Substitutions in an antibody Fv directed at Rhodobacterales succinate dehydrogenase

The starting design is an antibody Fv whose heavy chain (HC) and light chain (LC) loops sit against a largely helical surface of succinate dehydrogenase from Rhodobacterales, possibly a single domain of it. All structures and outcomes here are model predictions, and none comes from experiment.

Target: MTKLAAFLLLALAACTPASRDDLTRAAAKTAIRPILADKLPGVPVEPAIDCVIDNANSNELLSLAADSVTGPTASTRQIVTTIVSRTGTIQCLATRGLPALLR

Starting design: VH: EVTLKESGPALVKPTQTLTLTCTFSGFSFPKFGLLLGWIRQPPGKALEWLANILWNFSNQYNPSLKNRLTISKDTSKNQVVLTMTNMDPVDTATYYCARFLNGAFDVWGQGTMVTVSS VL: DIQMTQSPSSLSASVGDRVTITCLASEDVGHTFAWYQQKPGKAPKLLIYARNKLHSGVPSRFSGSGSGTDYTLTISSLQPEDFATYYCQQDHDNYMTFGGGTKVEIK

This is the structural model for those sequences.
């Protein structure tokens, strides 16, 4: 086994299911941050990001993570809009002291 | 401590409208973000979600029952009210009120048995 | 509509056994997924919320796992007080569905 093959196997082993989920969530946050910051000027955006990410399904997280590479699109904004309309997301925002964001 | 208590008639005739009230306590401040739901369970059968009310936001209804259900609130009495029209014997069940938080119903009332019979 | 298929519908096991209960969703329901325990004549009690988080006061022998469409409740060492019916629940897309239930009987 060459040094390159050994390095690649170690890199794949470091990408456990939990590590891949963490990377996907981090990439998804990167994609949605500018969308939420634009809608929430002057307000801490991090709690809102967490509410959106925690209420996304697996396919949505993967799509948002992919958009972090290409930048936000109309599709990115539609995915965020769908998630924000969910009762779980709305309750998350309301209970974290962001009632002004929910009008 | 958060508590929930259901009340309403134990017996309802077919075609009548059922009205159930859930009285809650242990919420010491604005009810913004409070989410209460109704769940029923026919004898020996599975749980069935009926409706949710999220304070100051849209209500949610089970799509298969939407035309028969109305959920409303009375903030001054700490109450949530469920009405269900055109009752039928198949609607005989224990009806629960529950609080929803963090994606789950974490506090439940004791339940009230409603029998629909002639 | 999202269909929830819970299996098995019933099981019998001995004290100390590892018990696994599965819920399959017809579509991706995300991580806001819950498990409940219900004893005869009582209201349900929350066991697991947010897919894998243990509710306060629930013994550590209970655990939840899964993602996407496949979710599992595990009891690592069954105790006599675990005789009950178990329900899964999803809350994706602004409505909620419970599984059909799994009745656990202790031999």
């Amino acid at each position: 086994m060459t040094k390159l093959a050994a390095f690649l196997l170690l890199a794949l082993a470091a990408c456990t299911p939990a590590s891949r989920d963490d990377l996907t969530r981090a990439a998804a946050k990167t994609a949605i941050r500018p969308i939420l910051a634009d809608k929430l000027p002057g307000v801490p955006v991090e709690p809102a990001i967490d509410c959106v990410i925690d209420n996304a399904n697996s396919n949505e997280l993967l799509s948002l993570a992919a958009d972090s590479v290409t930048g936000p699109t109309a599709s990115t904004r539609q995915i965020v809009t769908t998630i924000v309309s969910r009762t779980g997301t709305i309750q998350c925002l309301a209970t974290r002291g962001l009632p002004a964001l929910l009008r | 401590e958060v508590t929930l208590k259901e009340s309403g008639p134990a017996l309802v005739k077919p075609t009548q409208t059922l009205t159930l009230t859930c009285t809650f306590s242990g919420f010491s401040f604005p009810k913004f973000g409070l989410l209460l739901g109704w769940i029923r369970q026919p004898p020996g059968k599975a749980l069935e979600w009926l409706a949710n009310i999220l304070w100051n936001f849209s209500n949610q209804y089970n799509p298969s029952l939407k035309n028969r259900l109305t959920i409303s609130k009375d903030t001054s009495k700490n109450q949530v009210v469920l009405t269900m029209t055109n009752m039928d014997p198949v609607d005989t069940a224990t009806y629960y009120c529950a609080r929803f938080l963090n994606g789950a119903f974490d506090v439940w009332g004791q339940g009230t048995m409603v029998t629909v019979s002639s | 509509d999202i269909q929830m298929t819970q299996s098995p519908s019933s099981l019998s096991a001995s004290v100390g056994d590892r018990v696994t209960i599965t819920c399959l969703a017809s579509e991706d329901v995300g991580h806001t997924f819950a498990w409940y325990q219900q004893k005869p004549g009582k209201a349900p009690k929350l066991l697991i919320y947010a897919r894998n988080k243990l509710h306060s006061g629930v013994p550590s022998r209970f655990s939840g796992s899964g993602s996407g469409t496949d979710y599992t409740l595990t009891i690592s060492s069954l105790q006599p007080e675990d005789f009950a019916t178990y329900y899964c629940q999803q809350d994706h897309d602004n409505y909620m569905t419970f599984g059909g239930g799994t009745k656990v009987e202790i031999k």

Numbering is sequential along each chain. HC Phe32, Leu35, Leu54 and Phe57 cover the target from Thr87 to Leu102. The backbones of HC Gly33 and Phe100 hydrogen-bond to target Gln91, while HC Gln60 and LC Asn94 bond to target Thr87. LC Asp28 and His92 meet the target around Asn57, and LC Asp93 forms a salt bridge with target Arg86.

Step 1. With LC p.His31Arg, in CDR-L1, predicted affinity rises. The histidine only grazes target Asp21, Ala56 and Ser58, whereas arginine forms a salt bridge with Asp21 and lies against target Arg25. The new charge pair apparently outweighs any repulsion between the two arginines. This variant becomes the working design.

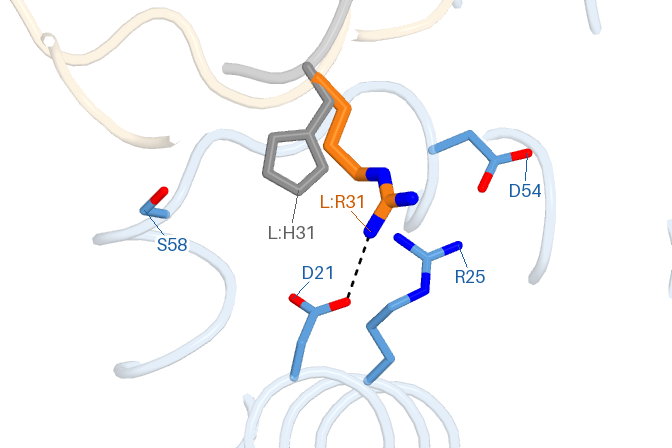
LC p.His31Arg, with the old side chain gray, the new one orange, and target Asp21, Arg25, Asp54 and Ser58 blue. Throughout, dashed lines are the polar contacts of just the one model drawn; the text counts only contacts that most of the models share.

Step 2. HC p.Leu35Val, in CDR-H1, makes predicted affinity fall. Leucine rests on target Gln91, and the shorter valine meets target Thr87 instead. Although CDR-H3 gains contacts, HC Phe32 and Phe57 lose target Ala94 and HC Leu54 loses target Gln91, which suggests looser packing nearby. The working design keeps leucine.

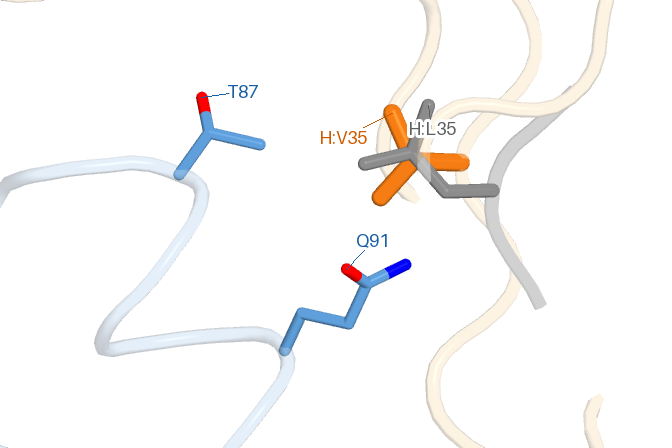
HC p.Leu35Val beside target Thr87 and Gln91.

Step 3. After HC p.Phe32Trp, also in CDR-H1, predicted affinity falls. Phenylalanine contacts target Ala94 and Leu102, and tryptophan exchanges these for target Pro99. The larger ring may fit this nonpolar patch less well, and it is not retained.

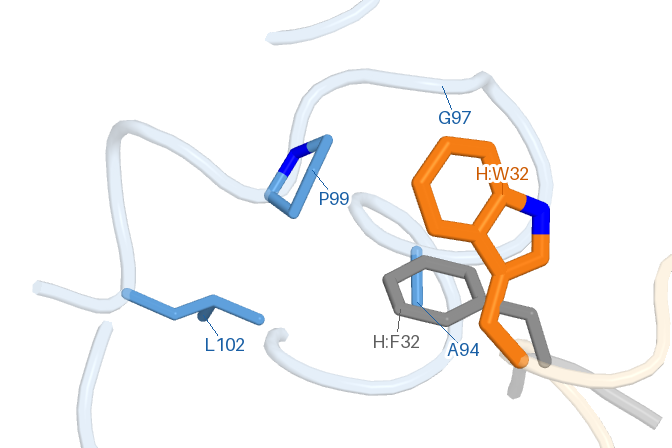
HC p.Phe32Trp with target Ala94, Gly97, Pro99 and Leu102.

Step 4. LC p.His92Ala, in CDR-L3, brings a large fall in predicted affinity. Histidine hydrogen-bonds to target Asn57 and lies against both Asn57 and Arg86. Alanine makes no lasting contact, presumably because a methyl group cannot reach either residue. Histidine stays.

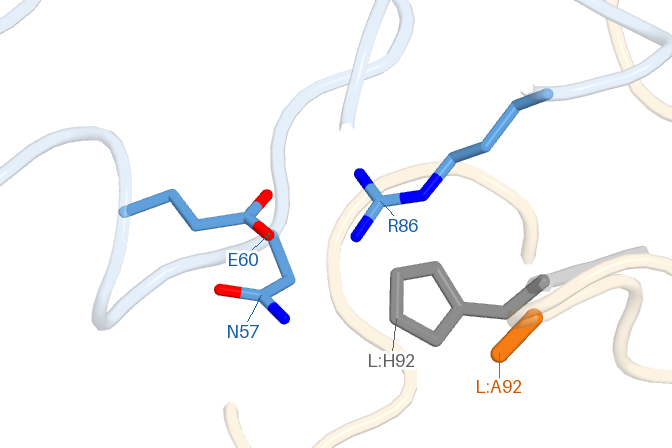
LC p.His92Ala with target Asn57, Glu60 and Arg86.

Step 5. HC p.Leu101Phe and p.Asn102Phe, in CDR-H3, are combined with LC p.Asp28Asn, in CDR-L1, and predicted affinity falls steeply. Beforehand, both HC residues merely skirt the target, while LC Asp28 hydrogen-bonds to the backbone of target Ser58 and Asn59. The variant cannot be placed reliably on the target. Added aromatic bulk or loss of the carboxylate could be responsible, but their effects are not separable. All three are discarded.

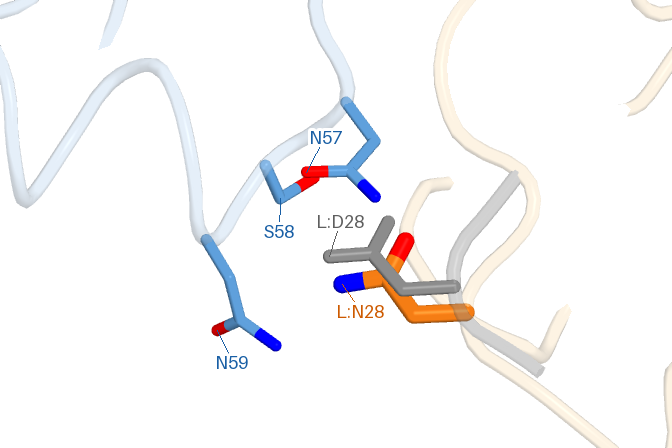
LC p.Asp28Asn near target Asn57, Ser58 and Asn59, with the variant overlaid on the earlier pose.

Step 6. With HC p.Gly103Asn, in CDR-H3, predicted affinity rises. Glycine has no persistent partner, whereas the new amide hydrogen-bonds to target Asn55. This added bond seems to more than offset the loss of the salt bridge between LC Asp93 and target Arg86. The substitution is carried forward.

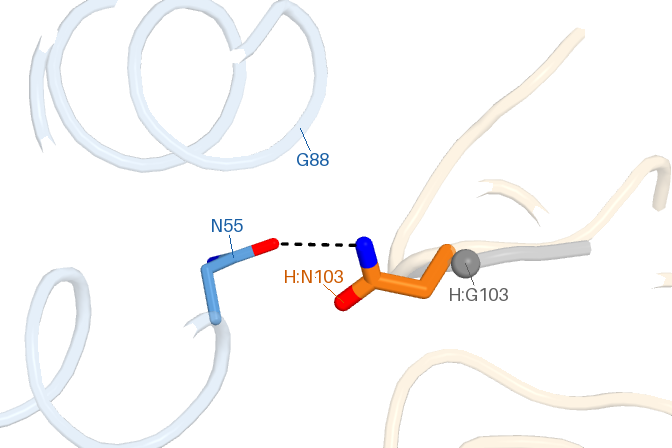
HC p.Gly103Asn beside target Asn55 and Gly88.

Step 7. When HC p.Gly33Ser (CDR-H1), HC p.Leu101Tyr (CDR-H3) and LC p.Gly30Ile (CDR-L1) are made together, predicted affinity falls sharply. In the working design, the HC Gly33 backbone bonds to target Gln91, and the other two residues make only glancing contacts. No dependable arrangement emerges for the variant. Glycine allows close approaches and unusual backbone angles, so replacing either one may disturb its loop. None of the three is kept.

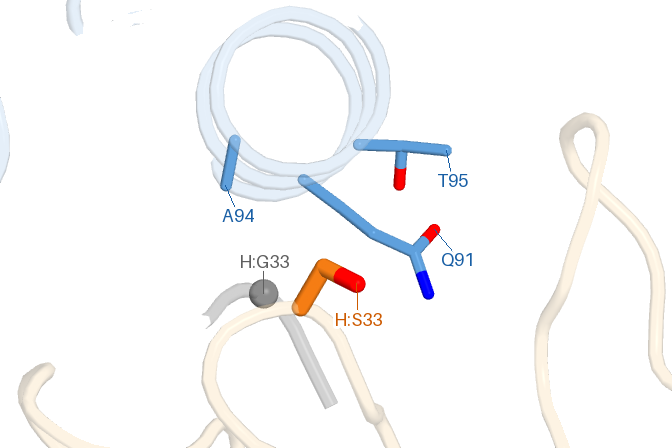
HC p.Gly33Ser with target Gln91, Ala94 and Thr95.

Step 8. LC p.His92Glu causes predicted affinity to fall a long way. Glutamate keeps none of the histidine's contacts with target Asn57 and Arg86, and forms no stable pair with that arginine despite its opposite charge. HC Phe57 also loses target Ala94, and LC Asp28 its backbone bond to target Asn57. As with alanine, loss of the ring is a likely cause. The substitution is dropped.

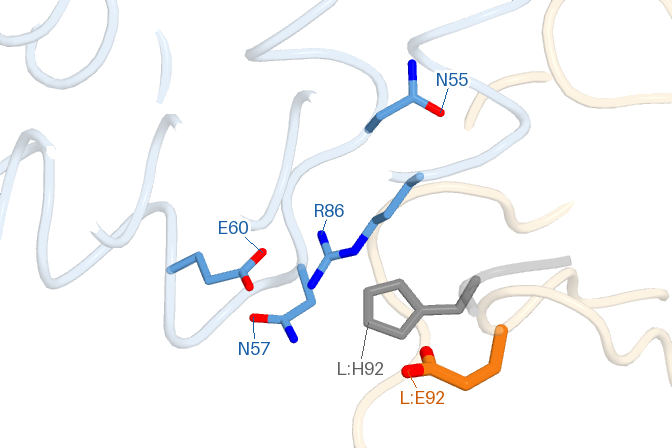
LC p.His92Glu with target Asn55, Asn57, Glu60 and Arg86.

Step 9. HC p.Leu101Tyr alone leaves predicted affinity about level. Leucine and tyrosine both just brush target Gln91 and Thr95, so the ring adds little. This tolerance suggests that the fall in step 7 involves one or both glycine replacements. The working design retains leucine.

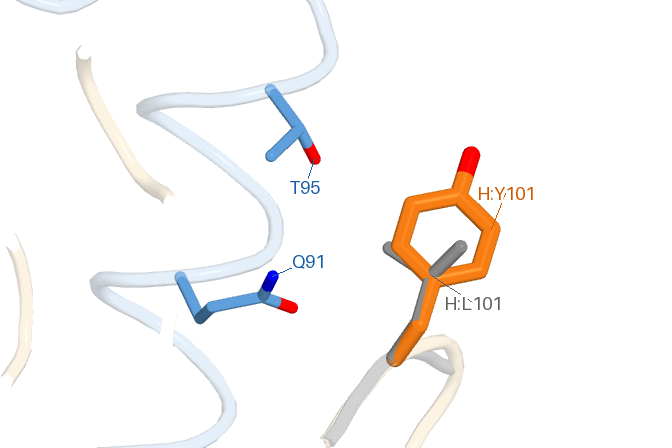
HC p.Leu101Tyr beside target Gln91 and Thr95.

Step 10. HC p.Leu35Val, HC p.Phe100Ile (CDR-H3) and LC p.His92Phe come together, and predicted affinity rises. HC Val35 meets target Ala94 and Thr95 in place of Gln91, and HC Ile100 lies against Gln91 where phenylalanine offered a backbone hydrogen bond. LC Phe92 gives up the histidine's hydrogen bond but keeps a ring against target Asn57 and Arg86. HC Leu54 gains target Ala94 and HC Phe57 gains target Leu93 and Pro99, while HC Phe32 loosens from Ala94 and backbone bonds from HC Gly33 and LC Asp28 disappear. Broader nonpolar packing plausibly repays these losses. No single substitution can be credited, and since valine alone is unfavorable in step 2, its effect may depend on its neighbors. All three enter the working design.

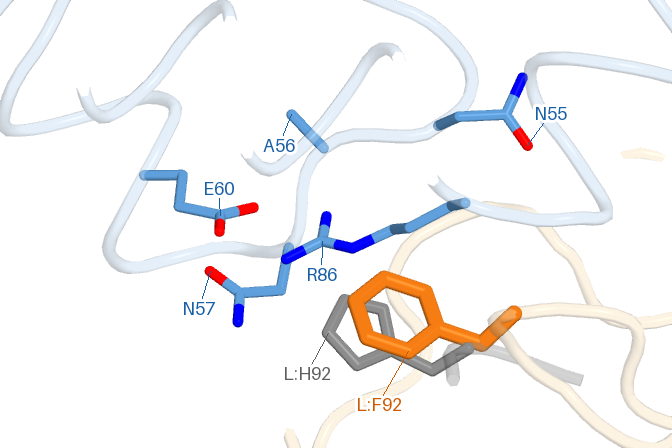
LC p.His92Phe with target Asn55, Ala56, Asn57, Glu60 and Arg86.

Step 11. With HC p.Phe57Ala (CDR-H2), HC p.Leu101Val and LC p.Asp93Asn (CDR-L3), predicted affinity falls greatly. HC Phe57 spans target Ile90, Leu93, Ala94, Pro99 and Ala100, and alanine holds none of them. HC Val101 loses the leucine's contact with target Thr95, and LC Asn93 bonds to target Arg86 instead of the Thr87 backbone. The Fv shifts, taking HC Leu54 off target Ile90 and Gln91. Uncovering the hydrophobic patch is a plausible cause, although it is not isolated here. The set is not adopted.

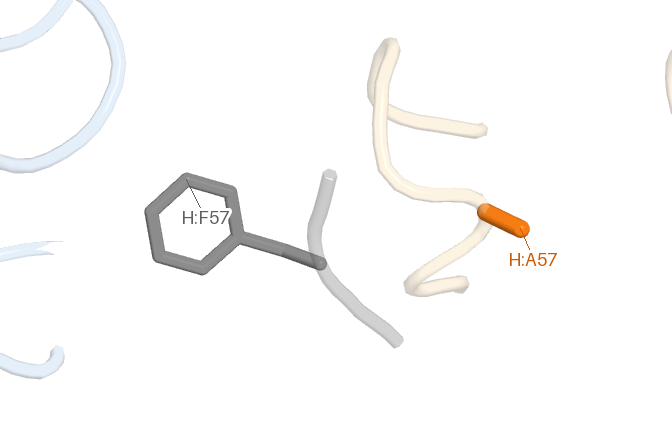
HC p.Phe57Ala, with the old binder overlaid on the new pose and no target residue near enough to draw.

Step 12. Combining HC p.Phe57Leu, HC p.Leu101Phe and LC p.Gly30Arg produces a steep fall in predicted affinity. The substitutions alter the ring on the hydrophobic patch, the leucine on target Thr95 and a glycine near target Ala56 and Asn57. The variant's position is too uncertain for new contacts to be read. HC Phe101 also appears in step 5, and a bulky LC residue 30 in step 7, but neither is tested alone. The working design is unchanged.

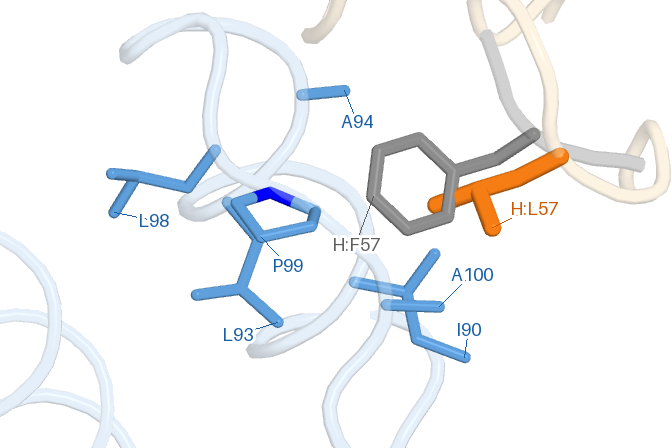
HC p.Phe57Leu near target Ile90, Leu93, Ala94, Leu98, Pro99 and Ala100, with the variant overlaid on the earlier pose.

Step 13. On making HC p.Ile100Leu, predicted affinity falls. Both isomers contact target Gln91, but with leucine, HC Gln60 loses its bond to the target Thr87 backbone and HC Leu101 its hold on target Thr95. Isoleucine, which branches nearer the backbone, may position these neighbors better, and it stays.

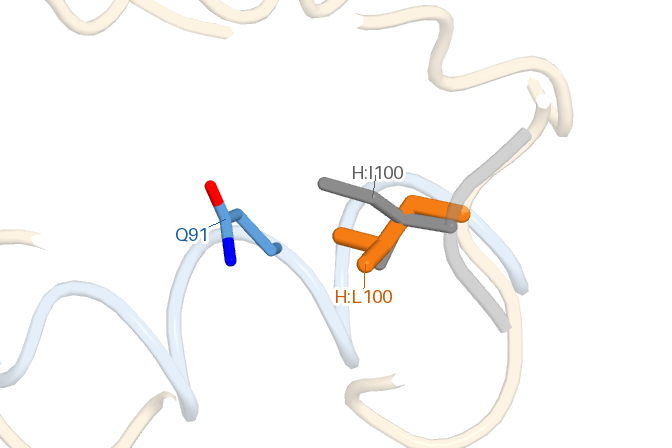
HC p.Ile100Leu beside target Gln91.

Step 14. LC p.Phe92Leu makes predicted affinity fall sharply. Leucine still touches target Asn57 and Arg86, so the local contacts do not explain the result. The Fv moves, however: HC Val35 leaves target Thr95 for Thr87 and Gln91, and HC Leu54 loses target Gln91 and Ala94. A flat ring here may help orient the whole binder. Phenylalanine is retained.

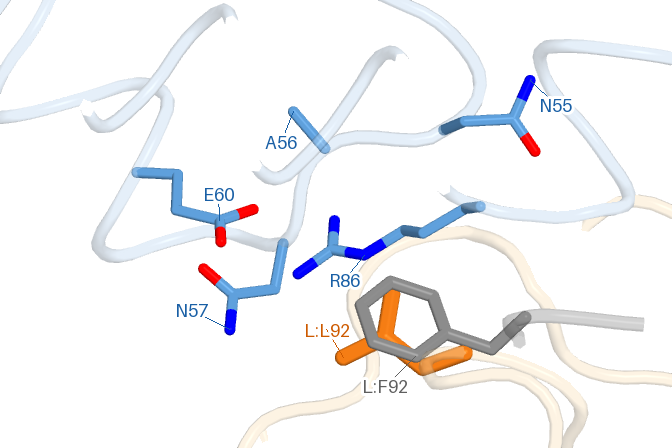
LC p.Phe92Leu with target Asn55, Ala56, Asn57, Glu60 and Arg86.

Step 15. After HC p.Phe32Asp, predicted affinity is essentially unchanged. By now the phenylalanine only skims target Ala94, and aspartate is similarly marginal at target Thr95. The position seems to have become peripheral, which would explain its tolerance of such different chemistry. The substitution is not carried forward.

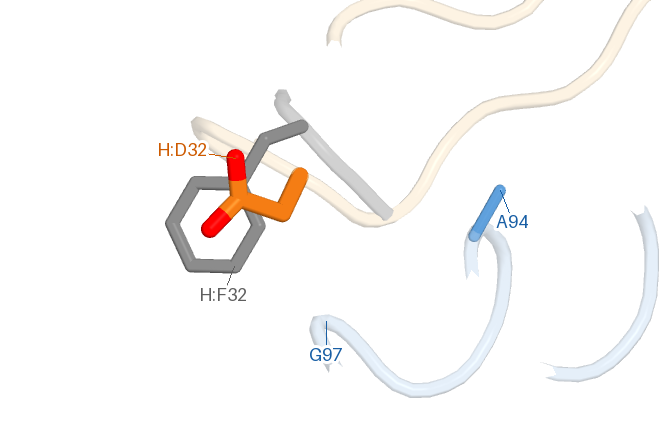
HC p.Phe32Asp with target Ala94 and Gly97.

The best design overall is that of step 10, carrying HC p.Leu35Val, p.Phe100Ile and p.Gly103Asn with LC p.His31Arg and p.His92Phe. Its predicted affinity is far above that of the start, and its interface is modelled with confidence.

Final design: VH: EVTLKESGPALVKPTQTLTLTCTFSGFSFPKFGLVLGWIRQPPGKALEWLANILWNFSNQYNPSLKNRLTISKDTSKNQVVLTMTNMDPVDTATYYCARILNNAFDVWGQGTMVTVSS VL: DIQMTQSPSSLSASVGDRVTITCLASEDVGRTFAWYQQKPGKAPKLLIYARNKLHSGVPSRFSGSGSGTDYTLTISSLQPEDFATYYCQQDFDNYMTFGGGTKVEIK

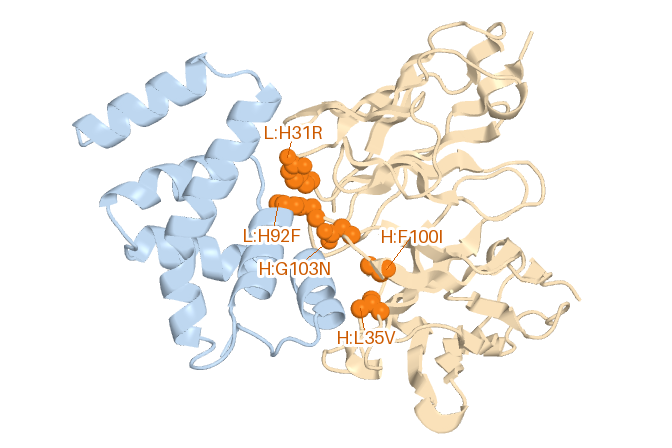
The final complex, with the target pale blue, the binder pale orange and side chains that differ from the start as orange spheres.

Against this target, the predictions favor nonpolar cover of the surface from Ile90 to Ala100. An aromatic HC Phe57 and aliphatic HC Leu54 occupy the hydrophobic patch, with HC Val35 and Ile100 alongside. Isoleucine is preferred to leucine at HC 100, while valine at HC 35 is supported only in combination. At LC 92 they favor a ring, phenylalanine or histidine, against target Asn57 and Arg86.

Around this core, they favor polar side chains that reach a partner: LC Arg31 for target Asp21, which LC Arg51 also engages, and HC Asn103 for target Asn55. In the final model, LC Asp28 also bonds to target Ser58, and HC Gln60 with LC Asp91, Asp93 and Asn94 forms a hydrogen-bond network around target Thr87 and Gln91.

The predictions disfavor alanine, glutamate or leucine at LC 92, and tryptophan at HC 32 where it was tried. Combinations that replace HC Phe57, HC Gly33, LC Asp28 or LC Gly30 also fare badly, although individual blame remains uncertain. Tyrosine at HC 101 and aspartate at HC 32 are tolerated in the designs tested, but bring no predicted gain.